# Antibody Fv substitutions against a phage tail assembly protein

The target is a phage tail assembly protein: MDTVTVKLNYPTAFDGVVRDSLTLRRPKVRDMRAAQKVAAGDEDGQELALFAALAEVAPSDLEGMDLDDYHRLQDAYFRFRTPRKDQPADAQKAGEAPADRASDVAA

The starting Fv, numbered sequentially along each chain, is: VH: QVQLVQSGAEVKKPGSSVKVSCKASGGDFERLNISWVRQAPGQGLEYLGYIGLMFDTIRYNQKFKGRVTITADKSTSTAYMELSSLRSEDTAVYYCARISSSKFSLDRKAYWGQGTMVTVSS VL: DVVMTQSPLSLPVTLGQPASISCRSSQSLVKSNGDTELYWFQQRPGQSPRRLIYKVSNRDSGVPDRFSGSGSGTDFTLKISRVEAEDVGVYYCMQLLALPFTFGQGTKLEIK

Here is the predicted structure of the unmutated complex.
């Protein structure tokens, strides 16, 4: 299983243990479904539940992170998603760009 | 700074469909929640639904069940709202917007498209 | 559906005087995490809506400090400490707790 490790510039306690990194595992369909079970309209709660499951930490401990470290955690999650579409002009008309896909860091 | 630019005004006959586009620029489209809101002439605001691009979440106002379809194309940073089986009471300005605030976002600003007038007349 | 009720629906105000708009929800807007999902928007004539206040009392960037929001649970208030000519428009409260998300009827603020 692919993982991504995020170094924390501001070490934070998880289950009482101060860490300077978190490791996210690759999300599966069941992870997305579990996160979506959080009440409708609570996008922040759904995100916390997903990241907590992927990092195997408590959602409340993620709220103790520095915001810049949390943003870098979000960036790490996007590495598992489909590539951002930055495609050559011809491929953009066709909706696909092999060269742009090779340059994307996500997915 | 995120900008939301919508497609132009449309005149439609009852029973047809309309598809309004909302192109985002100046930000990270894949982290946005894009909401759709309409306003009939001289009236208040009515919520249609949203698409959350981070988790590919789509939610609708049940009032429009079966008539509204919200989609997005990440390759063009464009969200779409399609309303089918149009009636005269669907005449309104249709807005796309980012209206909620995430405590996890460094950009907490709300953004609104310029609006798209859809006129449904015989 | 959560019903959002604004009062007054029409608000003529003398320049420089305070204004107050009430919004009541048919159920509590408090999430399990303690946040309250009540928002205020301003729509100037001929323009798209603009968010003024998020989560009850937080002013958006660029919103003058004469605007303030308050309230809890089901009862909320938008106040303008000194109304200026540029404040003319329609003001909406909105809940983002429960689908479908709903707006109040709007309050039209006019200079008399």
């Amino acid at each position: 299983m692919d993982t991504v490790t995020v170094k924390l510039n501001y070490p934070t306690a998880f289950d009482g243990v101060v860490r300077d990194s978190l490791t996210l595992r690759r999300p599966k369909v069941r992870d997305m479904r579990a996160a979506q079970k959080v009440a409708a309209g609570d996008e922040d709660g759904q995100e916390l539940a997903l990241f907590a499951a992927l990092a195997e930490v408590a959602p409340s401990d993620l709220e103790g992170m520095d915001l810049d470290d949390y943003h870098r955690l979000q960036d790490a999650y996007f590495r598992f998603r489909t590539p951002r579409k930055d495609q050559p002009a011809d491929a953009q008309k066709a909706g696909e760009a092999p060269a742009d896909r090779a340059s994307d860091v996500a997915a | 700074q995120v900008q939301l630019v919508q497609s132009g005004a449309e005149v439609k006959k009852p029973g047809s469909s309309v598809k309004v586009s909302c192109k985002a620029s100046g930000g990270d489209f894949e982290r946005l929640n894009i909401s759709w809101v309409r306003q009939a002439p001289g009236q208040g605001l009515e919520y249609l639904g949203y698409i959350g691009l981070m988790f590919d979440t789509i939610r609708y106002n049940q009032k429009f069940k079966g008539r509204v379809t919200i989609t997005a194309d990440k390759s063009t940073s464009t969200a779409y709202m399609e309303l089918s089986s149009l009636r005269s009471e669907d005449t309104a300005v249709y807005y796309c917007a980012r209206i909620s605030s995430s405590k996890f976002s460094l950009d907490r600003k709300a953004y609104w498209g310029q609006g798209t007038m859809v006129t449904v007349s015989s | 559906d959560v019903v959002m009720t604004q009062s007054p629906l029409s608000l003529p105000v003398t320049l420089g005087q305070p204004a107050s708009i009430s919004c009541r929800s048919s159920q509590s807007l408090v999430k399990s995490n303690g946040d309250t999902e009540l928002y205020w928007f301003q729509q100037r004539p001929g323009q798209s809506p603009r968010r003024l206040i998020y989560k009850v009392s937080n002013r958006d960037s660029g919103v003058p400090d004469r605007f303030s929001g308050s309230g809890s649970g089901t009862d909320f208030t938008l106040k303008i400490s000194r109304v200026e000519a540029e404040d003319v428009g329609v003001y909406y409260c909105m809940q983002l707790l429960a689908l479908p998300f709903t707006f109040g009827q709007g309050t039209k603020l006019e200079i008399k």

All structures and binding effects here are predictions from computer-built interfaces, not measurements.

## Heavy S102G

Heavy Ser102, in CDR-H3, hydrogen-bonds to target Asp44. Changing it to glycine has essentially no predicted effect on binding.

Gly102 only grazes Asp44, but the pose shifts and neighboring heavy Lys103 settles against that residue, perhaps compensating. The starting Fv remains the working design.

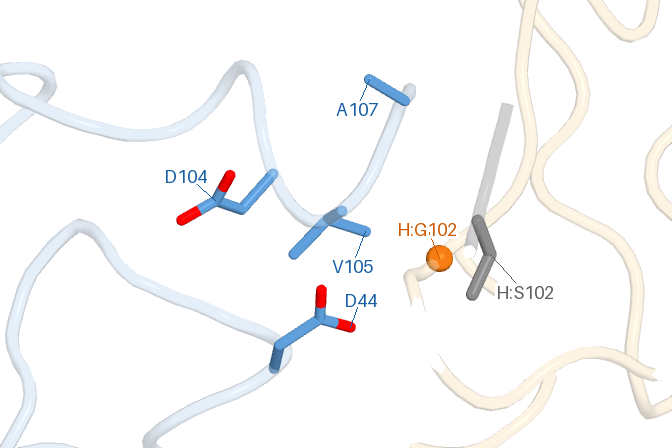
Heavy S102G near target Asp44, with the old binder overlaid on the new pose: old side chain gray, new residue orange, target blue. Here and below, any dashes link polar atoms that lie close in one sampled model; the description keeps to bonds found in a majority of the models.

## Heavy T57D

Heavy Thr57, in CDR-H2, makes only glancing contact with target Gln36 and Gln46. Bottom line on T57D: much better predicted binding.

Asp57 rests against Gln36 and hydrogen-bonds to Gln46, whose amide is a good donor for a carboxylate. In the shifted pose, heavy Arg59 reaches target Ala40 and the Gln36 backbone, while heavy Ser100 bonds to target Glu43. This whole network probably contributes, and T57D joins the working design.

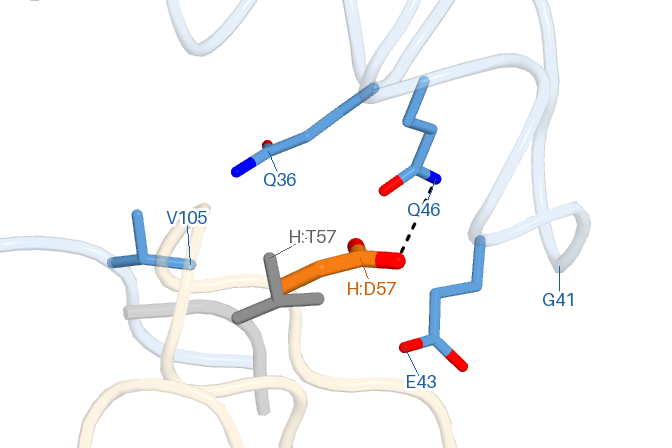
Heavy T57D with target Gln36, Glu43 and Gln46.

## Heavy L106R

Heavy Leu106, in CDR-H3, lies against target His71. The predicted outcome of L106R is a gain in binding.

Arg106 keeps that contact and adds a salt bridge to target Asp75. Arginine likely suits the spot because its long stem can pack as leucine does while its charged tip reaches the acid. L106R is carried forward.

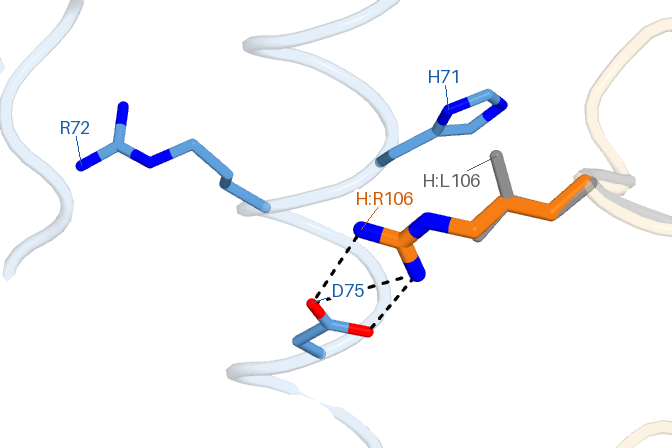
Heavy L106R with target His71, Arg72 and Asp75.

## Heavy R31Y

Heavy Arg31, in CDR-H1, forms a salt bridge with target Asp75 and leans on target Phe78. The R31Y mutant is expected to bind less well than the working design.

Tyr31 still touches Phe78 but offers Asp75 only a hydrogen bond, and the pose moves. A bulky, rigid ring may fit poorly here, on top of any cost from the lost charge. Arg31 stays.

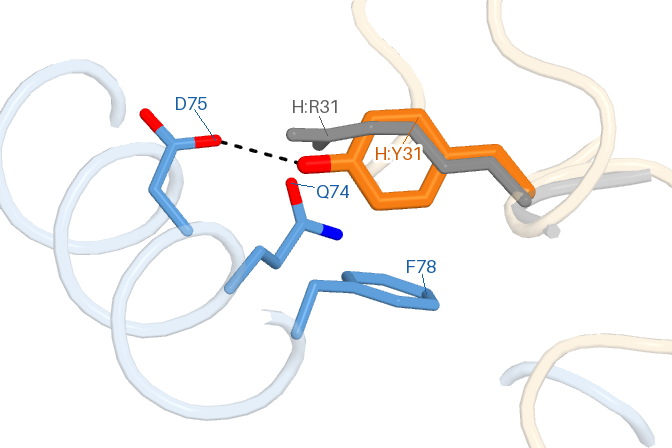
Heavy R31Y near target Asp75 and Phe78, with the old binder overlaid on the new pose.

## Heavy R31W and heavy R59N

This mutant replaces heavy Arg31, the partner of target Asp75 and Phe78, along with CDR-H2's Arg59, which touches target Ala40 and bonds to the Gln36 backbone. Carrying both substitutions, the Fv forms a far weaker modelled interaction than the working design.

Trp31 lies against target Tyr77 instead, and Asn59 finds no consistent partner. Heavy Met54 also loses its backbone hydrogen bonds to target Tyr77 and Arg81. The disruption seems to span both loops, though this pair alone cannot apportion blame. Neither substitution is kept.

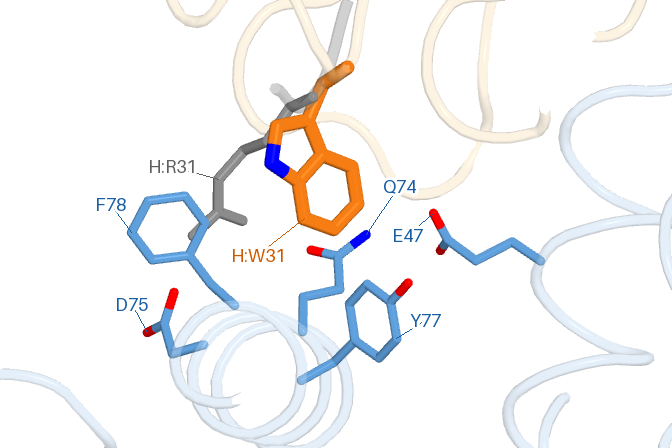
Heavy R31W in the double mutant, with target Asp75, Tyr77 and Phe78.

## Heavy E30R and heavy R31I

Heavy Glu30 and Arg31 both touch target Phe78, and Arg31 also pairs with target Asp75. Bottom line on E30R plus R31I: predicted binding is about the same.

Both new residues keep the Phe78 contact. The salt bridge from position 31 disappears, while heavy Arg106 gains a bond to the target His71 backbone. That bridge therefore looks dispensable, at least in this combination. The working design is unchanged.

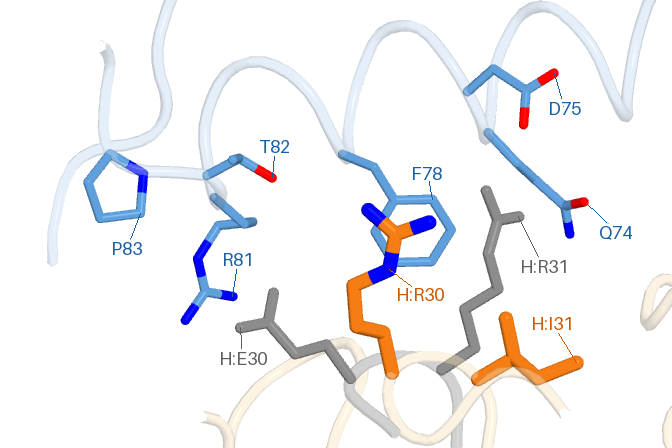
Heavy E30R and R31I with target Asp75, Phe78 and Arg81.

## Heavy E30N

Here only heavy Glu30, resting against target Phe78, is replaced. The computed outcome of E30N is no real change in binding.

Asn30 makes the same contact, suggesting that this position has no need for a negative charge. Glu30 stays.

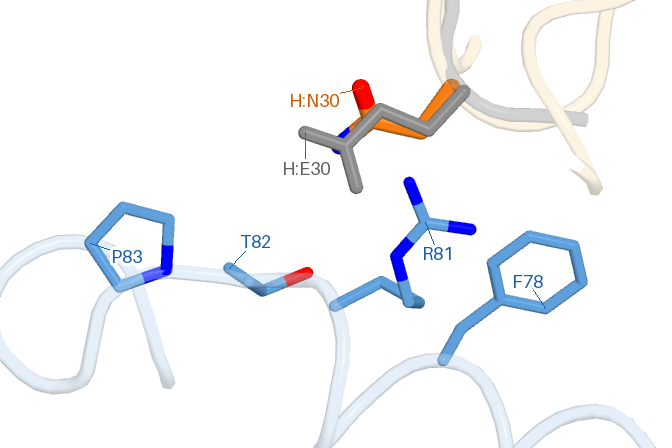
Heavy E30N with target Phe78 and Arg81.

## Heavy S105A

Heavy Ser105, in CDR-H3, just brushes target His71 and Gln74. The S105A mutant is expected to bind about as well as the working design.

Ala105 is equally peripheral despite a shift in pose, so the hydroxyl probably contributes little. The substitution is not kept.

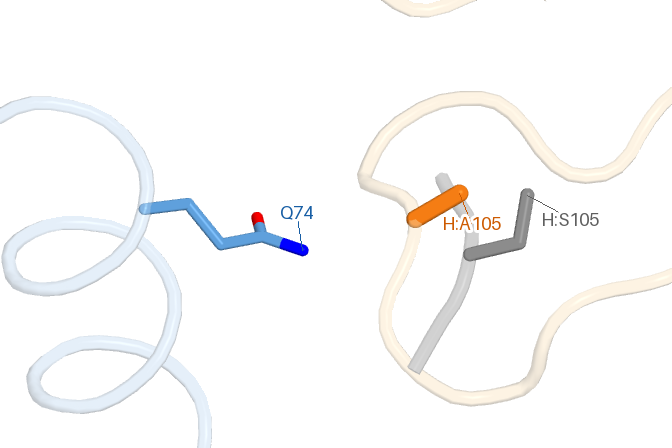
Heavy S105A beside target Gln74.

## Heavy S100D

Heavy Ser100, in CDR-H3, hydrogen-bonds to target Glu43. Against this target, S100D is predicted to be unfavorable.

Asp100 loses the bond and hardly reaches Glu43. The likely problem is that a hydrogen-bond donor has become a negative charge facing another negative charge. Ser100 stays.

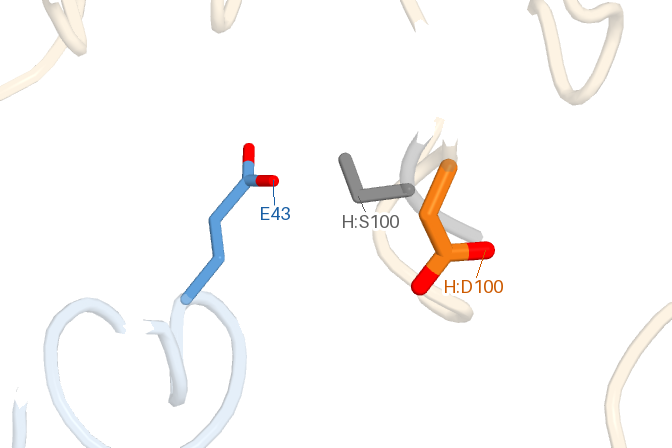
Heavy S100D beside target Glu43.

## Heavy F104Q and heavy R106S

Heavy Phe104, in CDR-H3, nestles among target Asp44, Glu47, Leu48 and Tyr70, and its backbone bonds to His71 and Gln74. Heavy Arg106 engages target His71 and Asp75. Bottom line on this pair: much poorer predicted binding.

Gln104 keeps most of those packing partners and hydrogen-bonds to Tyr70. Ser106 still contacts His71 but loses the Asp75 salt bridge, and the bridge between heavy Asp56 and target Arg81 breaks too. New polar contacts apparently cannot replace an aromatic ring and these charge pairs. Both substitutions are dropped.

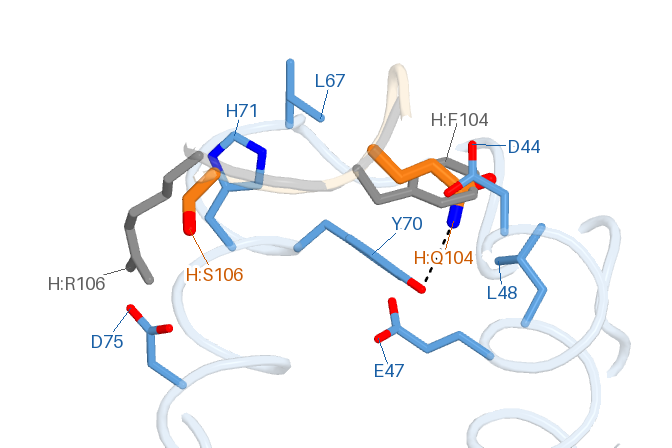
Heavy F104Q and R106S with target Leu48, Tyr70, His71 and Asp75.

## Heavy F104H and heavy R106L

The same heavy residues change again: Phe104, beside target Leu48 and Tyr70, and Arg106, paired with target Asp75. The predicted outcome is a large loss of binding.

His104 retains Leu48 and Tyr70 but loses target Asp44, Glu47 and Gln74, while Leu106 touches only His71. Undoing L106R presumably explains part of the loss, and the smaller, more polar ring at 104 may add to it. Neither is kept.

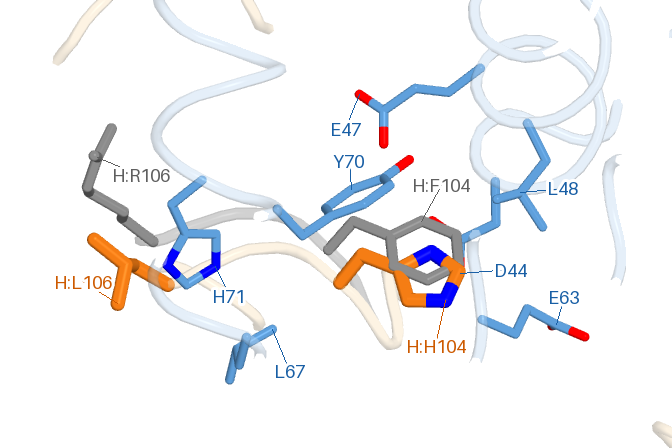
Heavy F104H and R106L with target Asp44, Leu48, Tyr70 and His71.

## Heavy R31W

Tryptophan now replaces heavy Arg31, next to target Asp75 and Phe78, with no accompanying substitution. Carrying R31W, the Fv forms a weaker predicted interaction than the working design.

Trp31 lies against target Gln74 and Phe78, without the salt bridge. Both aromatics tried here shift the pose and fare worse, whereas isoleucine alongside E30R is tolerated, so shape may matter more than charge. The larger loss with R59N added suggests that heavy Arg59 contributes too. Arg31 stays.

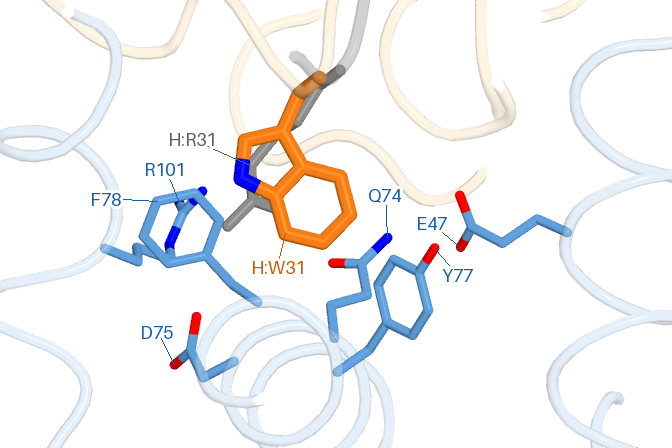
Heavy R31W with target Gln74, Asp75 and Phe78.

## Heavy D56R and heavy D57L

In CDR-H2, heavy Asp56 pairs with target Arg81 and bonds through its backbone to target Gln36. Heavy Asp57 engages Gln36 and Gln46. This mutant is expected to be far less able to bind.

Arg56 puts a positive charge near Arg81, and Leu57 touches Gln36 but cannot hydrogen-bond to Gln46. Heavy Arg59 and Ser100 lose their hydrogen bonds as well. Repulsion and a dismantled polar network are both plausible causes, and the pair is dropped.

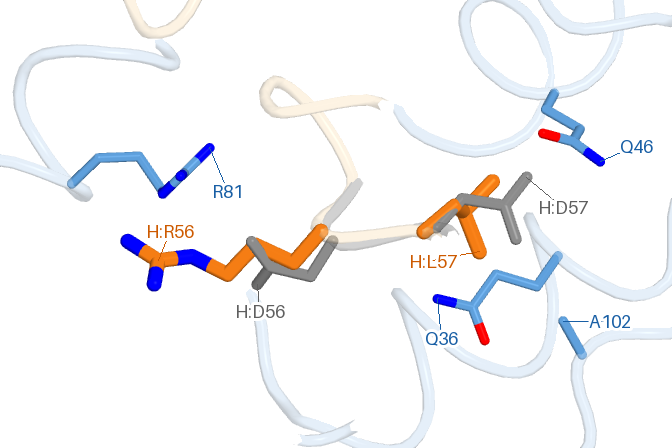
Heavy D56R and D57L near target Gln36, Gln46 and Arg81, with the old binder overlaid on the new pose.

## Heavy F55M and light L99V

Heavy Phe55, in CDR-H2, sits against target Met32, Glu47 and Leu50, with a backbone bond to Gln36. Light Leu99, in CDR-L3, skims target Gly41. Together, the substitutions are predicted to be favorable.

Met55 exchanges Met32 for target Gln46 and keeps the other contacts, while heavy Asp56 picks up Met32. Light Val99 meets target Ala40, and heavy Phe104 loses Glu47. Flexible methionine and compact valine may fit more comfortably, but neither can be credited separately. Both are kept.

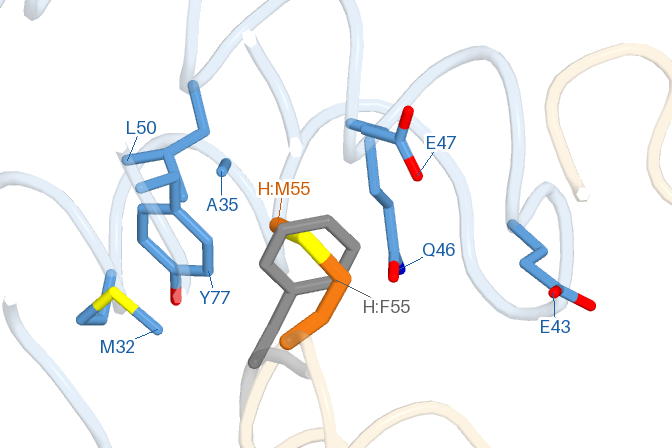
Heavy F55M with target Met32, Gln46, Glu47 and Leu50.

## What this target wants from a binder

The best design overall combines heavy F55M, T57D and L106R with light L99V, and is predicted to bind far better than the start: VH: QVQLVQSGAEVKKPGSSVKVSCKASGGDFERLNISWVRQAPGQGLEYLGYIGLMMDDIRYNQKFKGRVTITADKSTSTAYMELSSLRSEDTAVYYCARISSSKFSRDRKAYWGQGTMVTVSS VL: DVVMTQSPLSLPVTLGQPASISCRSSQSLVKSNGDTELYWFQQRPGQSPRRLIYKVSNRDSGVPDRFSGSGSGTDFTLKISRVEAEDVGVYYCMQLLAVPFTFGQGTKLEIK

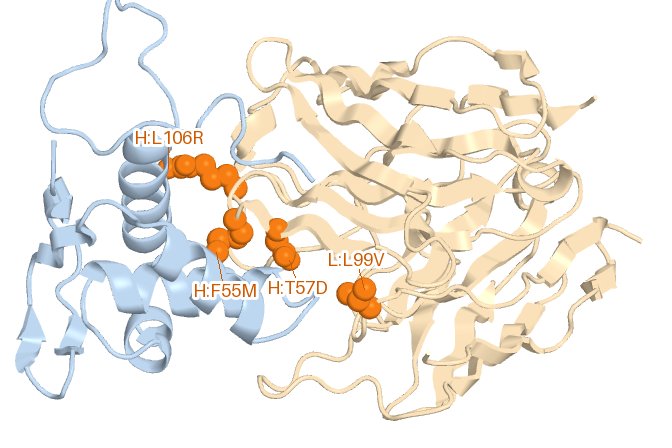
The final complex, with the target pale blue, the Fv pale orange and side chains that differ from the start as orange spheres.

The predictions most clearly favor aspartate at heavy 57, accepting a hydrogen bond from target Gln46, and arginine at heavy 106, pairing with target Asp75. They also favor a small donor, serine, at heavy 100 facing target Glu43.

Paired substitutions give less direct support to heavy Asp56 opposite target Arg81, heavy Arg59 at the target Gln36 backbone, and heavy Phe104 against target Leu48 and Tyr70. The hydrophobic heavy Met55 and light Val99 are favored as a pair. Heavy 30, 102 and 105 tolerate the substitutions tried.

The predictions argue against large aromatics at heavy 31, like charges facing target Glu43 or Arg81, and giving up heavy Phe104 and Arg106 together.